# An antibody Fv against a Corynebacterium L,D-transpeptidase

The target, L,D-transpeptidase: LEPRALAVDVDARPRPEPCPASARACVDIDGQRTWLQEGGQVSYGPVQISSGSPGPDTETPRGSFRVTYKVRDEISREFNNAPMPYAVYFTYNSHAFHEGNPNVPSAGCIHLSHDAAVTFFDSLQPGDEVFIY

The starting Fv, numbered sequentially along each chain: VH: EVQLQESGPSLVKPSQTLSLTCSVTGDSTTSHLWSWIRKFPGNKLEYMGYIHDSGYTDYHPSLKSRISITRDTSKNQHYLQLSSVTTEDTATYYCANNKMYYWGEGTLVTVSA VL: DIVLTQSPATLSVTPGDSVSLSCRASQSVVNDLHWYQQKSHESPRLLIKYASTSMSGIPSRFSGSGSGTDFTLSINSVETEDFGMYFCQQTLQLPPTFGGGTKLEIK

The two are predicted to dock like this:
């Protein structure tokens, strides 16, 4: 039996190879990009990000994570009540996607432009896998 | 600086619900997560779950069917309920804030007939 | 769950000795590894956050090092007040997990 290629949906794109099909959000730290995917196909993005500055106290962690909770109007009380709009956390309480300036490095969180932050906030749910490489 | 204090019964019968209160005083302006942790005989520590100021909760998977964490922001208190307890739930129970920077004094709860 | 393995289980030392306590993670926790001290009849006290950052008021004889999977808490010149239990904790992945502890006791 010869294998047959399945029809490819022209509106869907394959994910970049390091990101597993199970991930709902993927982050490419070296490329400073992120996207959403469904069943291994890109559904939104890629979009530009900024992430944590290099260093043990500021770098964004790599690996597989799960969304922990979301806060639409989050405030970073550790950093002088700096606003973190549309925060989607993926660690216990230290790392999130949130709206910020994607041209300015963070202390570990992932900065998204406004449109991307809203899209991530509306699309991601607690338990969704976030893969960061 | 934050101070936390657990309170509640020290003895609970099997099959009943363990209910504890954490009262928070002091400057809690940098604290947004409120966690419960327990220490078993033999010094094993177990994270149980947290509640965020937004009302979102997360629970350890092994406890998810039996645990409830709630908060009353007007009283600056949060509460642990653990249903259907057995003698294996005997432990010292602690509440803690963000990243477990500050812990309460702990309260020993014994589950015994 | 990420398993944290602490070794040794017990350290018996004389005040003035210097010691190292090990914590190994079953997978990388980057630097989201924290060290606690718990003395008899007290609550856990955070000593070192994020592998190497000392909390305010912690004596300088305590230091942390490591990243990824291998972490060390060092106590230079142990004092009598240092005896008790020491736990590591990771907060990178839910659920947060603790090591089994190292008991530091007088020889």
């Amino acid at each position: 039996l010869e294998p047959r290629a399945l029809a490819v949906d022209v509106d869907a794109r394959p994910r970049p190879e390091p990101c597993p099909a199970s991930a709902r959000a993927c982050v490419d730290i070296d490329g400073q990009r992120t996207w959403l995917q469904e069943g291994g196909q890109v559904s939104y993005g890629p979009v530009q990000i900024s992430s944590g500055s290099p260093g043990p106290d500021t770098e964004t962690p790599r690996g597989s994570f799960r969304v922990t909770y979301k806060v639409r109007d989050e405030i970073s009380r550790e950093f002088n009540n700096a606003p973190m709009p549309y925060a989607v956390y993926f660690t216990y309480n230290s790392h999130a996607f949130h709206e910020g300036n994607p041209n300015v490095p963070s202390a570990g969180c992932i900065h998204l432009s406004h449109d991307a932050a809203v899209t991530f906030f509306d699309s991601l749910q607690p338990g969704d896998e976030v893969f960061i490489y | 600086e934050v101070q936390l204090q657990e309170s509640g019964p020290s003895l609970v019968k099997p099959s009943q619900t363990l209910s504890l209160t954490c009262s928070v005083t002091g400057d809690s302006t940098t604290s947004h997560l409120w966690s419960w942790i327990r220490k078993f005989p033999g010094n094993k520590l177990e994270y149980m779950g947290y509640i965020h100021d937004s009302g979102y909760t997360d629970y350890h998977p092994s406890l998810k069917s039996r645990i409830s964490i709630t908060r009353d922001t007007s009283k600056n208190q949060h509460y642990l309920q653990l249903s259907s307890v057995t003698t294996e739930d005997t432990a010292t129970y602690y509440c803690a804030n963000n990243k477990m920077y500050y812990w309460g004094e702990g309260t020993l709860v014994t589950v015994s007939a | 769950d990420i398993v944290l393995t602490q070794s040794p289980a017990t350290l018996s030392v004389t005040p003035g000795d210097s010691v190292s306590l090990s914590c190994r993670a079953s997978q990388s926790v980057v630097n989201d590894l924290h060290w606690y001290q718990q003395k008899s009849h007290e609550s856990p006290r955070l000593l070192i956050k994020y592998a190497s950052t000392s909390m305010s008021g912690i004596p300088s004889r305590f230091s942390g090092s490591g990243s990824g999977t291998d972490f060390t808490l060092s106590i230079n010149s142990v004092e009598t007040e240092d005896f008790g239990m020491y736990f590591c904790q990771q907060t990178l992945q839910l659920p947060p997990t603790f090591g089994g502890g190292t008991k530091l006791e007088i020889k």

All structures, and all judgments of whether binding rises or falls, are computed rather than measured.

## Light V30M, L92K, Q93I and L94W

These mutations leave the predicted hold on the target far looser. The original CDR-L1 and CDR-L3 residues cover target P61, F65 and T68, and light Q93 hydrogen-bonds to the target S64 backbone. Added charge and bulk may suit this largely nonpolar patch poorly, but the variant has no reliable pose to confirm it.

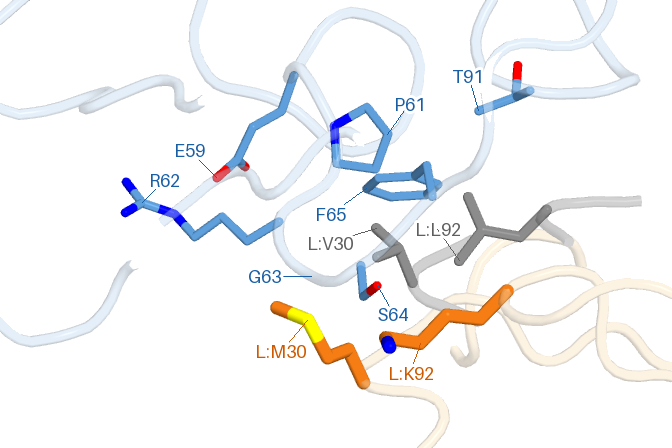
Light L92K and V30M near target P61, F65 and T91, with old side chains gray, new ones orange and target residues blue. In every panel, a dashed line is a polar contact in that particular model; the text counts only contacts that most of the models share.

## Heavy N98L and light D32M

The predicted consequence of this pair is a large loss of binding. Heavy N98 only grazes target N93, as light D32 does target H95. Such faint contacts do not explain the loss, and the new complex is too uncertain to interpret.

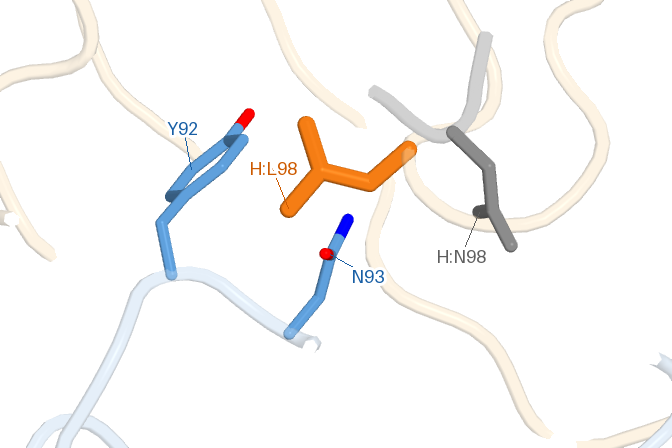
Heavy N98L beside target Y92 and N93.

## Heavy N98H and M100L, light T91Y and P96A

This variant shows much poorer predicted binding. Light T91 and P96 originally rest against target Y92, with heavy M100 at its edge. Enlarging one neighbor while trimming another may spoil the fit around the ring, though no dependable pose emerges.

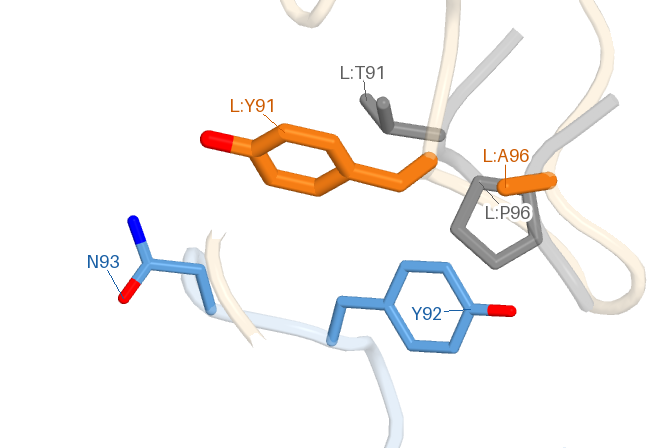
Light T91Y and P96A with target Y92 and N93.

## Heavy L33Y, Y56N and Y101F, light L94M

When these mutations are introduced, modelled binding declines steeply. Heavy L33 originally lies against target Y69 and Y92, heavy Y56 against target P126, and light L94 against target T68. Several nonpolar contacts are altered together, and without a credible complex no one mutation can be blamed.

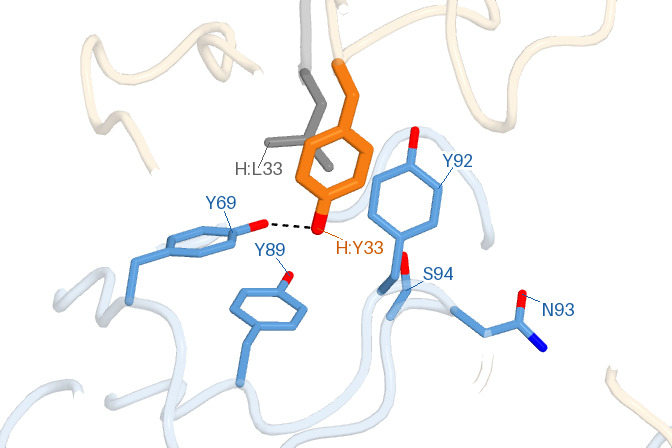
Heavy L33Y among target Y69, Y89 and Y92.

## Heavy N98L and light P96L

This pair is expected to strengthen the complex, and becomes the working design. In CDR-H3, heavy L98 now meets target Y69 and Y92, and its backbone hydrogen-bonds to the latter. Light L96 keeps the proline's contact with target Y92, and light V30 reaches target E59.

Leucines plausibly make good partners for these aromatic rings. Since heavy N98L fared badly alongside light D32M, either that partner was harmful or heavy L98 needs light L96.

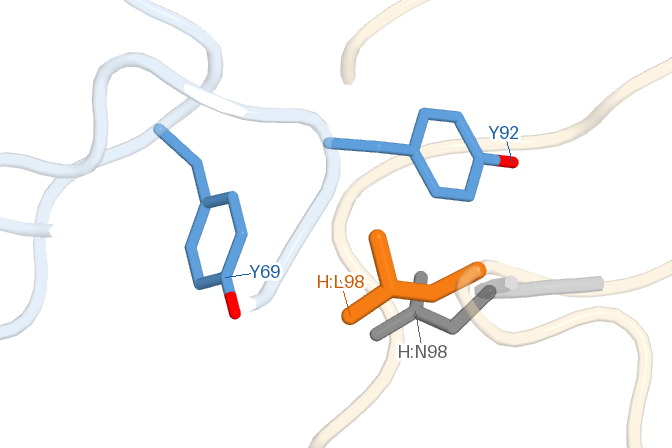
Heavy N98L with target Y69 and Y92, the old binder laid onto the new pose.

## Heavy S35A and Y56I, light Y50D and L92W

With these in place, the binder is predicted to fall far short of the working design, and cannot be placed with confidence. The mutations remove side chains that hydrogen-bond to target Y92 (heavy S35) and N93 (light Y50). Light D50 may also repel target E78, which the tyrosine touched, while light W92 may crowd target P61 and F65.

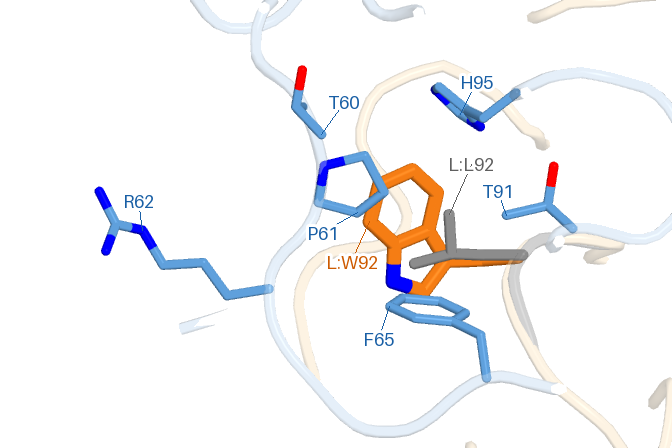
Light L92W near target P61 and F65, the variant laid onto the earlier design's pose.

## Heavy L98I and light Y50S

These mutations loosen the computed hold considerably. Heavy I98 still touches target Y92 but loses the backbone hydrogen bond and the contact with target Y69, perhaps because it branches closer to the main chain. Light S50 gives up target E78 and N93 and merely brushes target D57. A new contact between light N31 and target D57 evidently does not compensate.

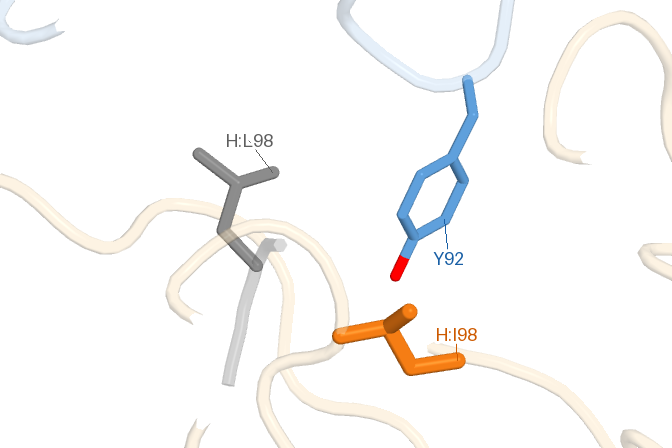
Heavy L98I beside target Y92, the old binder laid onto the new pose.

## Heavy M100P, light D32N, T91G and L96P

The result is a large predicted loss, with no trustworthy pose. In the working design, light D32 hydrogen-bonds to target S94, and light T91 and L96 flank target Y92. Glycine and the prolines probably reduce packing and alter the loops, while neutral asparagine may be a weaker acceptor than aspartate.

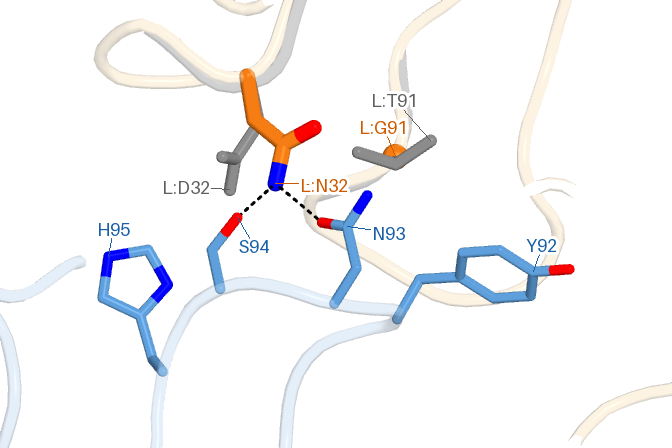
Light T91G and D32N near target Y92, N93, S94 and H95.

## Heavy L33G, Y50M and M100I, light D32N

This variant shows poorer modelled binding, and its pose shifts. Heavy G33 has no side chain to offer target Y69 and Y92, light N32 loses the hydrogen bond to target S94, and heavy I100 makes no lasting contact. Heavy M50 and light L94 settle against target Y92, but apparently cannot make up the difference.

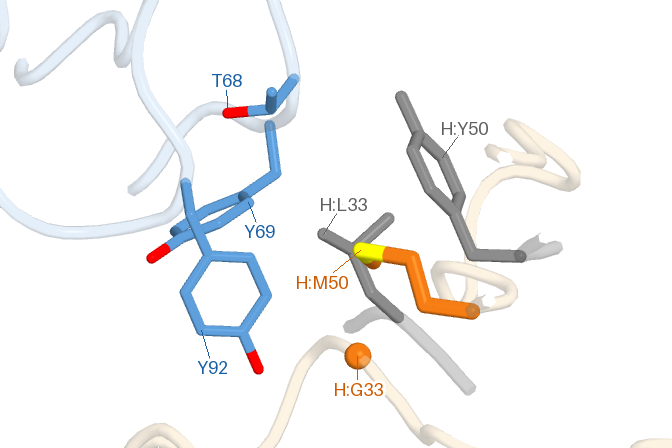
Heavy Y50M and L33G with target T68, Y69 and Y92.

## Heavy S35D, light T91S and Q93H

When these enter the working design, predicted binding improves, and all three are carried forward. Heavy D35 keeps the hydrogen bond to target Y92 and now also presses against it; a carboxylate is a good acceptor for a tyrosine hydroxyl. The smaller light S91 only skims that residue, and light H93 maintains contact with target F65.

Heavy Y50 gains a hydrogen bond to the target T68 backbone, while heavy L98 loses target Y69. The benefit cannot be assigned to one mutation.

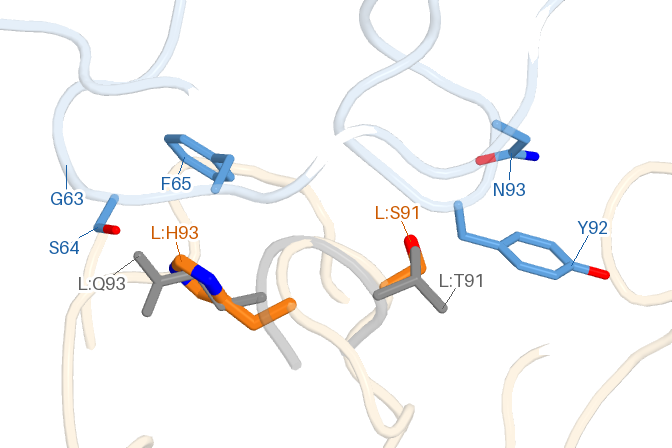
Light Q93H and T91S near target F65, Y92 and N93.

## Heavy L33Q and light S91Y

This pair is expected to weaken the complex. Polar heavy Q33 retains target Y92 but loses target Y69. Light Y91 makes fuller contact with target Y92 and N93 than serine did, yet heavy Y50 loses its hydrogen bond to target T68. The larger ring may gain its contacts by disturbing others.

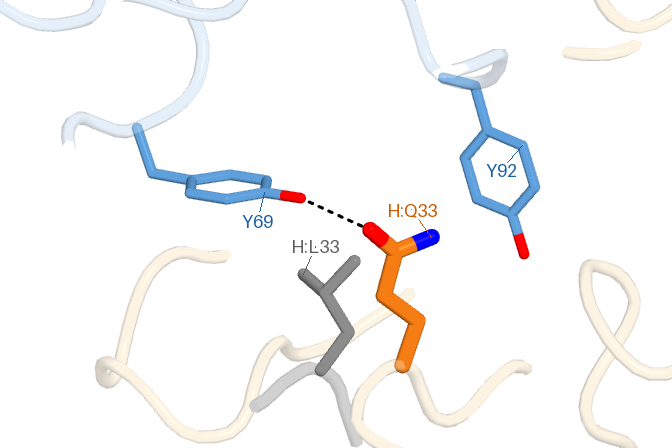
Heavy L33Q with target Y69 and Y92.

## Heavy Y101H, light S91H and H93L

With these in place, the binder is predicted to underperform the working design. Light L93 preserves contact with target F65, while heavy H101 loses a faint one with target E78. Light H91 leans on target Y92 and N93, and light L92 gains a backbone hydrogen bond to target Y92. However, heavy L98 loses its own bond there, and heavy D35 and Y50 no longer pack against that tyrosine. Again, a ring at light 91 seems to come at the heavy chain's expense.

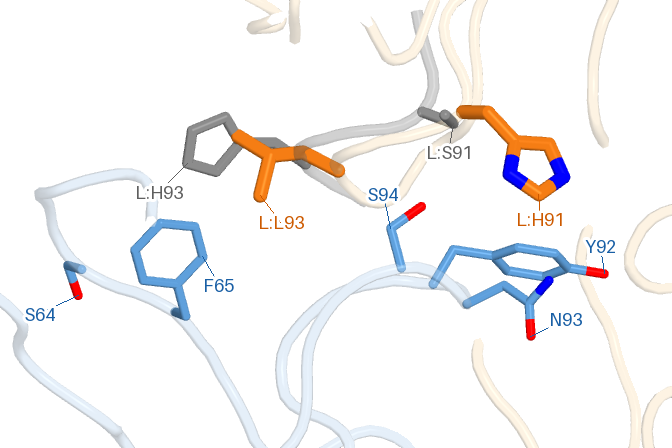
Light S91H and H93L near target F65, Y92 and N93.

## Heavy T29I, H32G, S54D and M100F

These mutations tighten the predicted hold and join the working design. Heavy F100 lies against target R77, which the methionine did not engage, while heavy T30 lets go of it. An aromatic face suits arginine's flat, charged end. Heavy D54 just reaches target P126. Heavy positions 29 and 32 have no persistent target contact before or after, so any contribution from them is probably indirect.

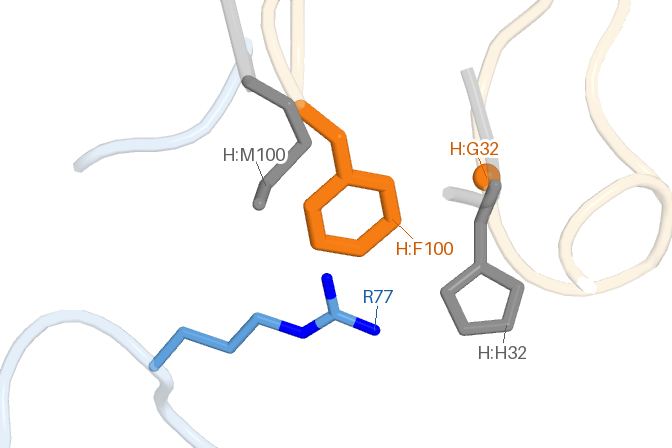
Heavy M100F and H32G with target R77.

## Heavy L33G and F100L

The computed consequence is a loss of binding. Heavy L100 still meets target R77, but heavy G33 abandons target Y69 and scarcely reaches target Y92. The backbone hydrogen bond from heavy L98 to target Y92 also disappears. The missing leucine at heavy 33 is the likelier cause, although the mutations are not tested separately.

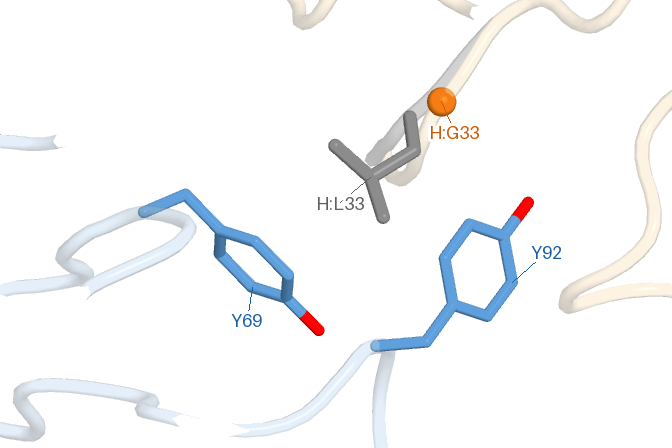
Heavy L33G with target Y69 and Y92.

## What the target wants from a binder

The best design carries heavy T29I, H32G, S35D, S54D, N98L and M100F with light T91S, Q93H and P96L. It is predicted to bind far better than the starting Fv, through a confidently modelled interface.

Its sequence: VH: EVQLQESGPSLVKPSQTLSLTCSVTGDSITSGLWDWIRKFPGNKLEYMGYIHDDGYTDYHPSLKSRISITRDTSKNQHYLQLSSVTTEDTATYYCANLKFYYWGEGTLVTVSA VL: DIVLTQSPATLSVTPGDSVSLSCRASQSVVNDLHWYQQKSHESPRLLIKYASTSMSGIPSRFSGSGSGTDFTLSINSVETEDFGMYFCQQSLHLPLTFGGGTKLEIK

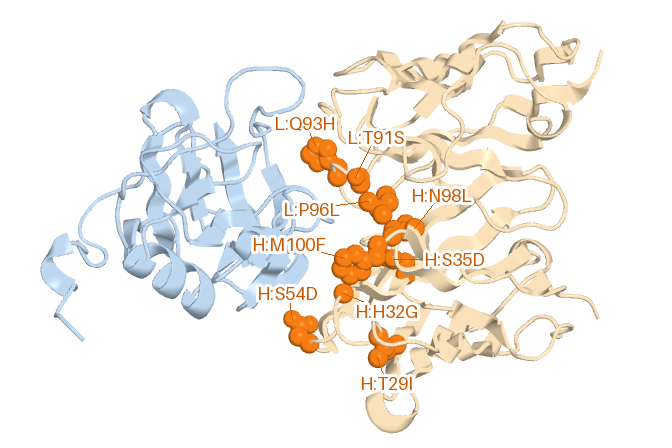
The final complex, with the target pale blue, the binder pale orange and side chains that differ from the start as orange spheres.

The predictions favor a binder built around target Y92, with leucines at heavy 33, heavy 98 and light 96, an acceptor such as aspartate at heavy 35, and a small serine at light 91. The backbones of heavy L98 and K99 add hydrogen bonds to that tyrosine, and heavy L33 and H52 cover target Y69.

The charged target loop and its neighboring strand favor complementary partners: heavy K99 and light K49 form salt bridges with target E74 and E78 respectively, and heavy F100 rests on target R77. Light D32 and Y50 hydrogen-bond to target S94, while light V30, L92 and H93 cover target P61 and F65.

The predictions disfavor replacing heavy L33, light D32 or light Y50, and placing a ring at light 91. Each such change appears only in variants with weaker predicted binding, though always alongside other mutations.